An antibody Fv against a FeoA-like protein from Eubacteriales

Our target was a ferrous iron transporter FeoA-like domain-containing protein from Eubacteriales, or possibly one domain of it. The site was a surface of strands and loops with a little helix at its edge.

The target sequence: MNPSSLNSLRVGQSARVSHIEAEPAMRRRLLDIGLIPGTRVTCTAVSPAGDPAAYLIRGAVIALRGRDAGGVYLGDALWD

The starting Fv, heavy and light chains: VH: QVQLVQSGAEVKKPGASVKVSCKASGYTFTDNNINWMRQAPGQGLEWMGWINPDVAYKTYADKFQGRVTFTLDTSISTAYMELSRLRSDDTAVYYCARFGSPDSSGNALDIWGQGTLVTVSS VL: DVVMTQSPLSLPVTLGQPASISCRSSQSFLGGPRGPSLHWYLQKPGQSPQLLIYEISNRFSGVPDRFSGSGSGTDFTLKISRVEAEDVGVYYCMQNPNLPMTFGQGTKLEIK

Co-folded model of the target and the binder:
């Protein structure tokens, strides 16, 4: 079963961004950190409480809360 | 046909370094993290760390920090593990393994190399 | 570090009989939408480990249906409904939501 959104990507797993469904300001912020369609993203860690999680995005490690990551949808990746 | 093929056995003296290669085939090399494990004779498995082949982001287990280095040659789909300042208790079989793809095996290690025996003796 | 404790460490079994292997973690790793990350591997004599069960209960491709996994919280179990000669080897559980990733000590299954 594929994770459908970034907040369900497991530690060590990689996937490609499909699209973002978020309010305009949040969508812009997510795009600005590099979560554009086709971008490869990897979950590198999850905090002990289970949220937030850290993600490797184009060489940078960025923490996102689950509610923000949940708006980033992952592709089944014609690019795999 | 997805496979990881490792370099051959090595015999080293204490204080030397060893570099083990892991060549991937049958999938897009940059899609999956490569993990390194070792297994001392008659013992269990120990995780050493991983490398993300897309951007060369590395995570080392604390026990090996300062002695292990992961590198890549993406042009030949190959990952390397170098362990320095070898001691006799570094004698082990060293394995590479990839994390699975999201749609087939979760974040389990679904494909393993055949292993590389490194013997450290005086 | 999360300690994974397997029992038994040695498991002699008569051919055709069931076998059960326990794995306990030193802390729970249940969590939100990510789900569980507890996996089982078999290392046959002279071979590298191979994936059997991923995410507690999913059989990896090609794994016979006599293998099943279950568990929750800190307690996990691998079962073999009828042991065959090809099942001989060392079984390991592994957790990887927490770094460092850790394996159980292994359970050596042998035919008696």
């Amino acid at each position: 079963m594929n994770p459908s959104s970034l907040n369900s990507l497991r530690v060590g797993q990689s996937a490609r961004v499909s699209h973002i469904e978020a309010e305009p300001a949040m969508r812009r912020r997510l795009l600005d950190i590099g979560l554009i369609p086709g971008t490869r993203v990897t979950c590198t860690a999850v905090s002990p409480a289970g949220d937030p999680a850290a993600y490797l995005i184009r060489g940078a490690v960025i923490a996102l809360r689950g509610r923000d990551a949940g708006g980033v949808y992952l592709g089944d990746a014609l690019w795999d | 046909q997805v496979q990881l093929v490792q370099s051959g056995a090595e015999v080293k003296k204490p204080g030397a370094s060893v570099k083990v290669s892991c060549k991937a085939s049958g999938y897009t090399f940059t899609d999956n993290n490569i993990n390194w494990m070792r297994q001392a004779p008659g013992q269990g498995l120990e995780w050493m760390g991983w490398i993300n082949p897309d951007v060369a982001y590395k995570t080392y287990a604390d026990k090996f920090q300062g002695r292990v280095t992961f590198t890549l040659d993406t042009s030949i789909s190959t990952a390397y593990m170098e362990l320095s300042r070898l001691r006799s208790d570094d004698t082990a079989v060293y394995y590479c393994a990839r994390f699975g793809s999201p749609d087939s095996s979760g974040n389990a290690l679904d494909i393993w190399g055949q292993g590389t025996l490194v013997t450290v003796s005086s | 570090d999360v300690v994974m404790t397997q029992s038994p460490l040695s498991l002699p079994v008569t051919l055709g009989q069931p076998a059960s292997i326990s794995c306990r973690s030193s802390q729970s790793f249940l969590g939100g939408p990510r789900g569980p990350s507890l996996h089982w591997y078999l290392q046959k004599p002279g071979q590298s480990p191979q994936l059997l069960i991923y995410e507690i209960s999913n059989r990896f491709s090609g794994v016979p249906d006599r293998f099943s996994g279950s568990g929750s919280g800190t307690d996990f179990t691998l079962k073999i409904s009828r042991v065959e000669a090809e099942d001989v080897g060392v079984y390991y559980c592994m957790q990887n939501p927490n770094l460092p990733m850790t394996f159980g000590q292994g359970t050596k299954l042998e035919i008696k």

None of these antibodies was made or tested; every structure and binding effect was computed. Numbering ran sequentially along each chain, without an antibody scheme, and I will label the binder's residues heavy or light.

In the starting model, CDR-H2 lay against target V11, G12, L56 and V61, while heavy D31 and D54 paired with target R40. CDR-H3 gathered around target Q13, and the light chain met target N7 through R10.

The first mutant, light N98Q, was predicted to favor complex formation relative to the start. This CDR-L3 asparagine had made no lasting contact. Glutamine hydrogen-bonded to the backbone of target V46 and S47 and rested on P48, probably because its extra methylene brought the amide within reach. Although heavy T30 lost its hydrogen bond to target R40, this became the running best.

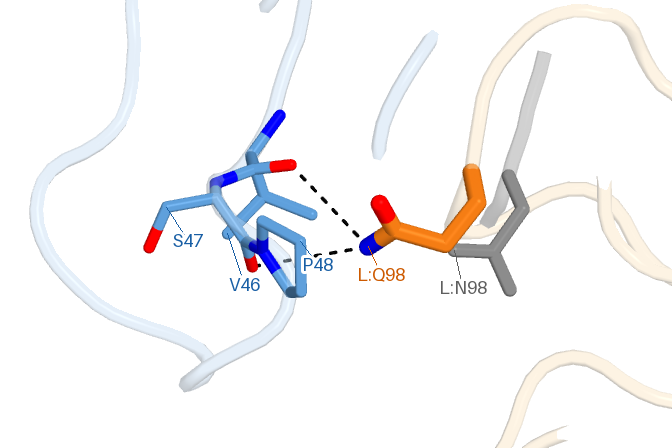
Light N98Q beside target V46, S47 and P48, with the old side chain gray, the new one orange and target residues blue. These views use one predicted model apiece and draw its polar contacts as dashes; a bond that most other predictions lack is treated as absent in the text.

For heavy N32R, in CDR-H1, the computed effect on binding was favorable. Where asparagine had found no steady partner, arginine formed a salt bridge with target D80, and heavy R98 joined in. A long, positive side chain seemed to suit this acidic end of the target, and the replacement was carried forward.

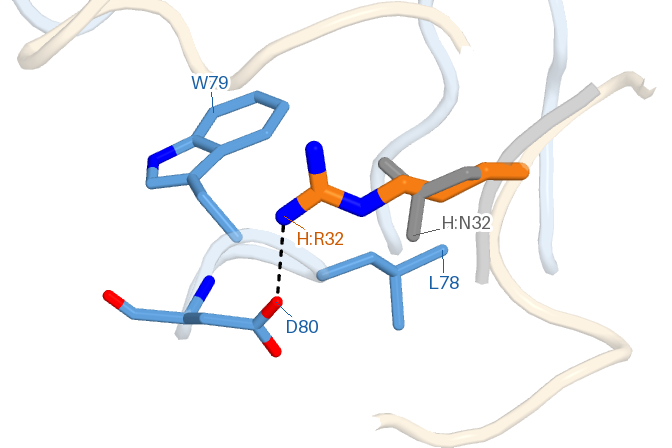
Heavy N32R with target L78, W79 and D80.

Following heavy D31E, next door, the binder was expected to bind less tightly than the running best. Aspartate had made a salt bridge with target R40 and leaned on L78; glutamate only grazed target S14 and R40. The charge was unchanged, so the extra length probably misplaced the carboxylate. Aspartate stayed.

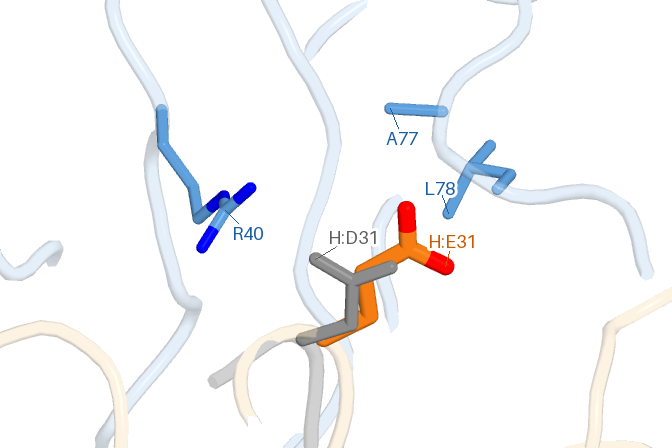
Heavy D31E with target R40, A77 and L78.

In simulations, heavy V55N was predicted to bind far less favorably than the running best. This CDR-H2 valine had sat against target L56 and G59. The mutant could not be placed reliably, so I can only infer that a polar amide was a poor match for that nonpolar patch. It was dropped.

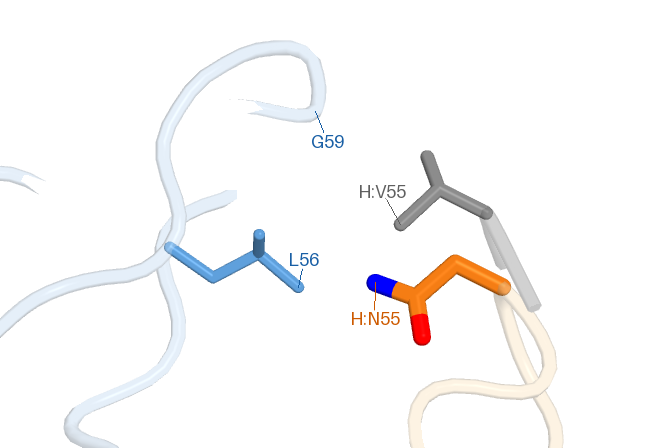
Heavy V55N with target L56 and G59.

Heavy G100Y, in CDR-H3, was predicted to disfavor complex formation strongly. Glycine had just brushed target Q13, and tyrosine found no stable contact. Heavy N33 and N52 picked up hydrogen bonds, but the salt bridges from heavy D31 and R32 to target R40 and D80 disappeared. The ring may have shifted how the heavy chain sat. Glycine remained.

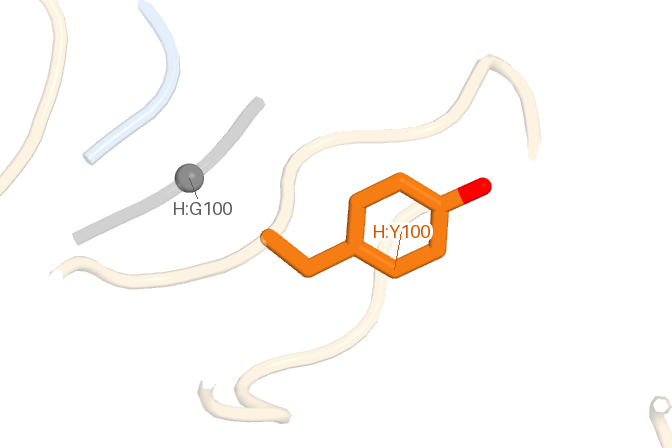
Heavy G100Y, with no target residue close enough to be drawn.

The prediction for light P33H+N96V gave its effect on binding as favorable. Both original residues had been at the margin of contact. Now the CDR-L1 histidine lay against target N7, and the CDR-L3 valine made a nonpolar contact with target V11, although heavy R98 let go of target D80. Closer packing plausibly helped, but I cannot divide the credit. Both replacements entered the running best.

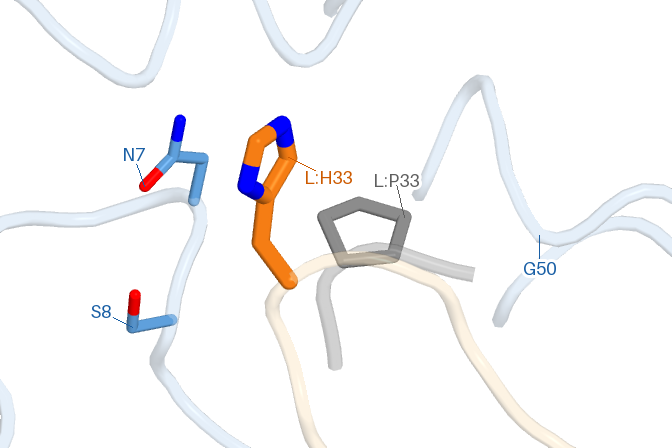
Light P33H with target N7, S8 and G50.

With heavy W50Y + light R34H, predicted binding became much weaker. The tryptophan had covered target V11, G12 and T44, while the arginine had lain along target N7, S8 and R10, hydrogen-bonding to the N7 backbone and to Y55. No trustworthy pose emerged for the mutant. Either smaller side chain might have left too much uncovered, and neither was kept.

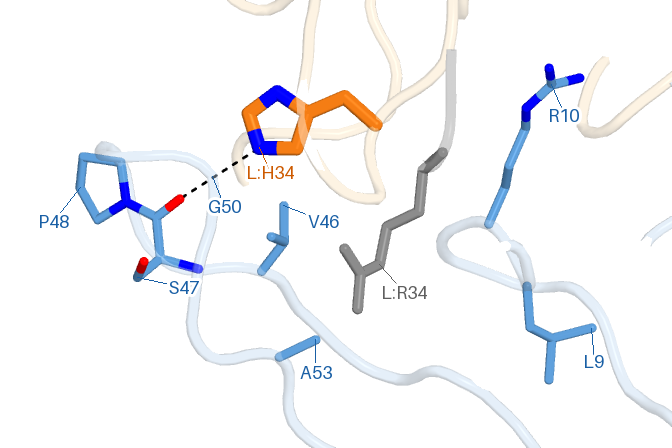
Light R34H with nearby target residues, including L9, R10, V46 and P48.

In simulations, light V96W was predicted to bind far less favorably than the running best. Valine had fitted against target V11, whereas tryptophan gave no dependable model of the complex. Since both asparagine and valine had been accommodated here, the likeliest reading was that the indole was too large. Valine kept its place.

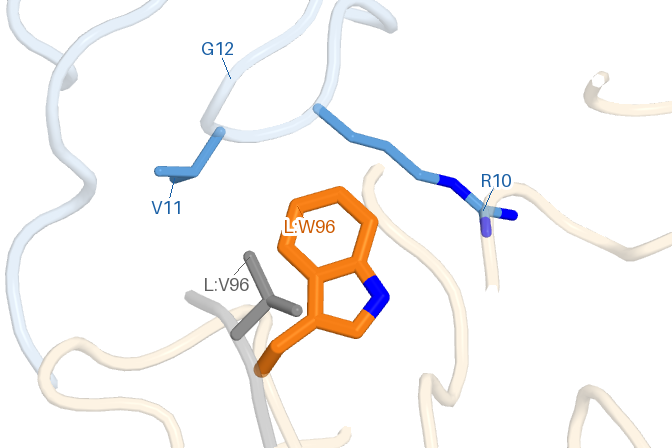
Light V96W with target R10, V11 and G12.

Relative to the running best, heavy N107L was computed to disfavor complex formation by a wide margin. This CDR-H3 asparagine had nestled against target R10 and Q13 and hydrogen-bonded to the backbone of V11. Leucine offered similar size without the amide needed for that bond. That could explain the result, though the mutant's pose was uncertain. Asparagine was retained.

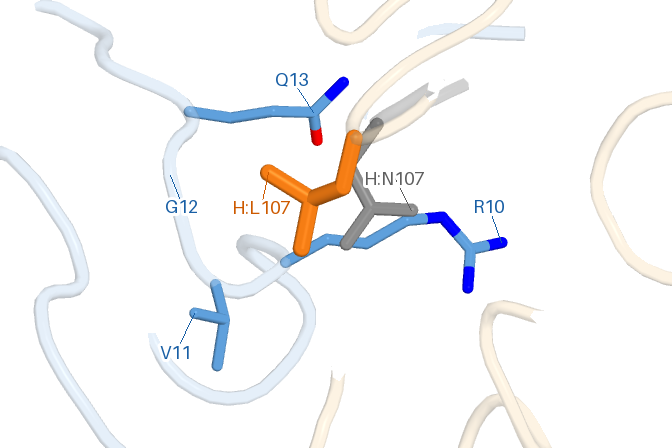
Heavy N107L laid onto the earlier design's pose, with target R10, V11, G12 and Q13.

For light P97E, the predicted effect on binding was essentially null. Proline and glutamate alike only skimmed target V11 and V46, which offered a charge no partner. Elsewhere, gains and losses may have balanced: light L99 reached target V11, for instance, while light E55 lost its packing against target R10. The running best stood.

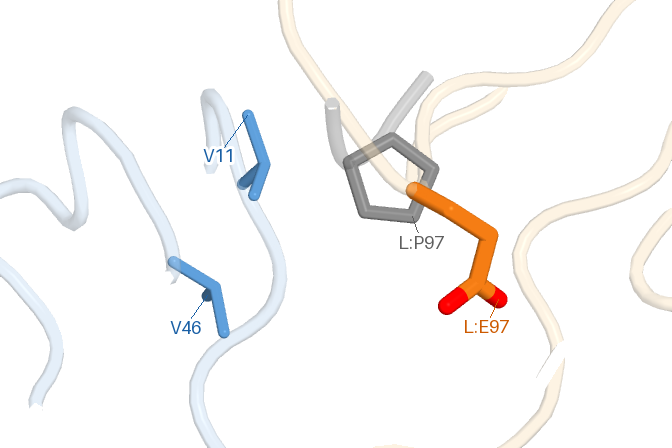
Light P97E with target V11 and V46.

Following heavy S101N+P102G, the binder was expected to hold the target more tightly. Serine had touched target W79, and proline had rested on target P3, Q13 and W79. The new asparagine lay against target Q13 and W79, hydrogen-bonded to the backbone of S14 and L78, and used its own backbone to bond with D80. The glycine's backbone bonded to target Q13.

Perhaps trading rigid proline for glycine let CDR-H3 settle where the amide could reach its partners, though neither replacement was tried alone. The pair was carried forward, even with heavy D110 now near the like charge of target D80.

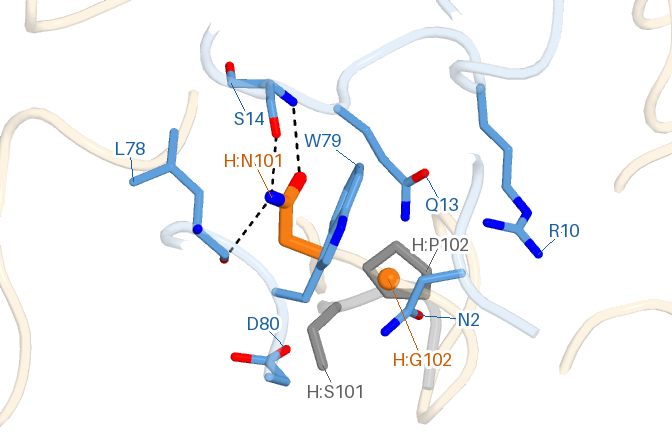
Heavy S101N+P102G with target residues including Q13, S14, L78, W79 and D80.

In the modelled complex, heavy G106E + light R34H was predicted to bind less favorably than the running best. The glycine's backbone had bonded to target Q13; glutamate also bonded there and added a salt bridge to target R10. Histidine exchanged arginine's hydrogen bonds to the backbone of target M1 and S8 for bonds to N7 and L9. However, heavy G100 and N101 lost backbone bonds to target Q13 and D80, respectively, which may have outweighed the new charge pair. Both replacements were set aside.

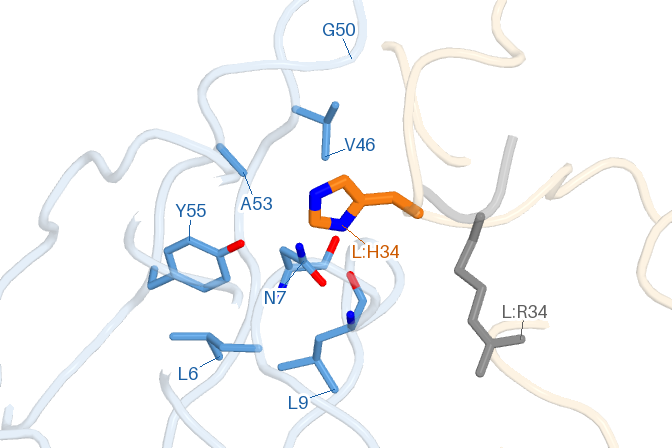
Light R34H with target residues including N7, L9, V46 and Y55.

Heavy G100F+N101F was predicted to disfavor complex formation sharply. Heavy F100 made no steady contact where glycine had bonded to target Q13. Heavy F101 lay on target L78 and W79 without asparagine's hydrogen bonds, and heavy R32 lost its salt bridge to target D80. This echoed the earlier tyrosine at heavy position 100, although here either ring could have contributed. Neither was adopted.

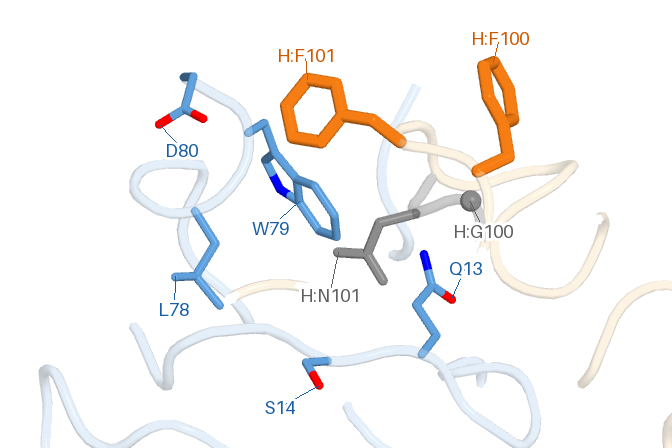
Heavy G100F+N101F with target Q13, S14, L78, W79 and D80.

The computed effect of light L30K+R34T on binding was about neutral. Lysine rested on target A49 and G50 as leucine had, presumably through its hydrocarbon stem. Threonine stayed against target S8 and R10, giving up arginine's bonds to the target backbone but also removing a positive charge beside target R10. Those effects may have cancelled, and the running best was unchanged.

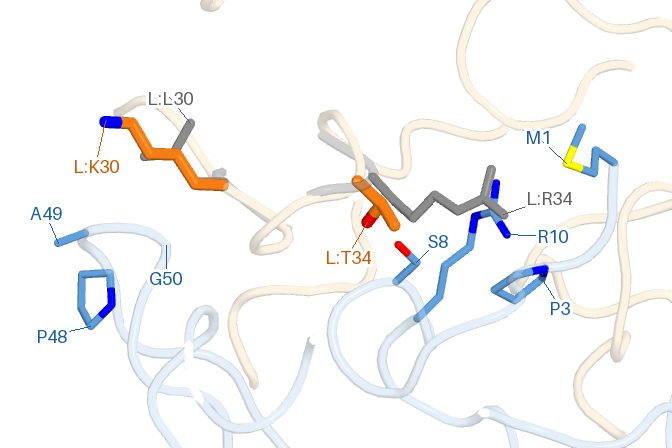
Light L30K+R34T with target residues including S8, R10, A49 and G50.

With heavy G102E + light G31M, the binder was expected to bind less tightly. Glutamate traded glycine's backbone bond to target Q13 for contact with P3 and a salt bridge to R10. In CDR-L1, glycine had grazed target V46, and methionine merely grazed G50. Meanwhile, heavy N101 lost its packing on target Q13 and its bonds to the backbone of S14 and D80. Again a new salt bridge came with a disturbed CDR-H3 network, and the pair was discarded.

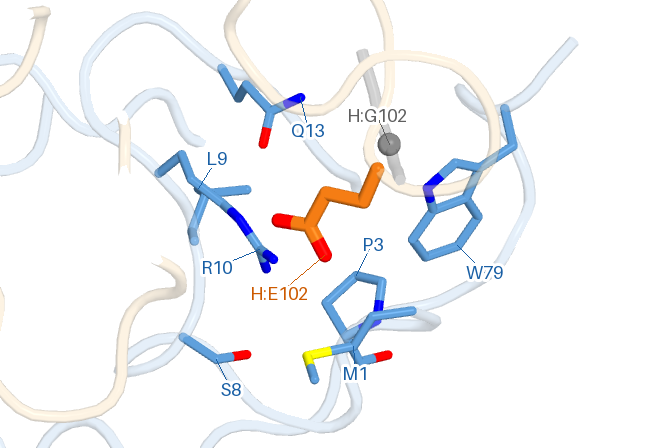
Heavy G102E with target residues including P3, R10 and Q13.

In simulations, heavy N101T+G102A was predicted to bind less favorably than the running best. Threonine touched target W79 and D80 without asparagine's hydrogen bonds, and alanine made only glancing contacts where glycine had bonded to target Q13. Heavy D103 also lost its hydrogen bonds to target M1 and N2. Even modest changes seemed to unsettle this stretch, so the running best stayed.

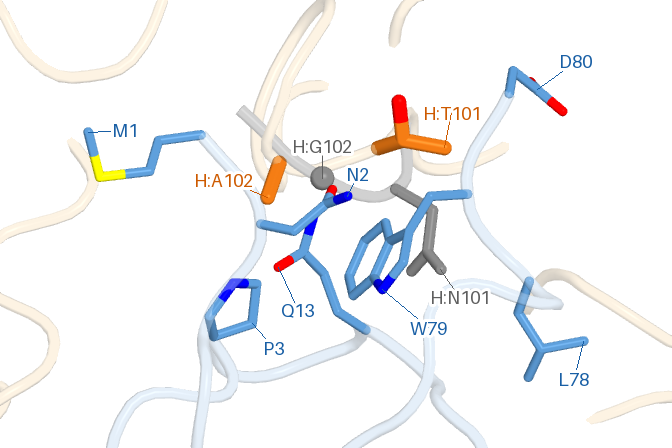
Heavy N101T+G102A with target residues including M1, N2, Q13, W79 and D80.

The best design overall therefore carried heavy N32R+S101N+P102G and light P33H+N96V+N98Q. It was predicted to bind far better than the start, with a confidently modelled interface.

Its sequence: VH: QVQLVQSGAEVKKPGASVKVSCKASGYTFTDRNINWMRQAPGQGLEWMGWINPDVAYKTYADKFQGRVTFTLDTSISTAYMELSRLRSDDTAVYYCARFGNGDSSGNALDIWGQGTLVTVSS VL: DVVMTQSPLSLPVTLGQPASISCRSSQSFLGGHRGPSLHWYLQKPGQSPQLLIYEISNRFSGVPDRFSGSGSGTDFTLKISRVEAEDVGVYYCMQVPQLPMTFGQGTKLEIK

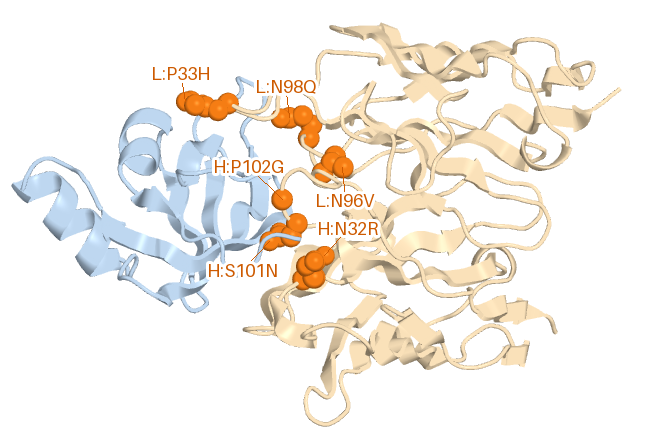
The whole final complex, with the target pale blue, the binder pale orange and side chains that differ from the start as orange spheres.

So what did this target want? In CDR-H1, the predictions favored matched charges of suitable length: short heavy D31 for target R40 and long heavy R32 for target D80. They favored nonpolar cover from heavy V55 over target L56 and, on evidence from paired replacements, from heavy W50 and light V96 around target V11. Exposed target backbone was best met by amides at heavy N101, heavy N107 and light Q98. Glycines at heavy 100, 102 and 106 offered their own backbone to target Q13, while light H33 met target N7.

Light 97, and light 30 and 34 together, tolerated some change without gain. The predictions argued against aromatic bulk at heavy 100 or light 96, an amide at heavy 55, losing the amide at heavy 107, and new salt bridges to target R10 that came at the expense of the CDR-H3 hydrogen bonds.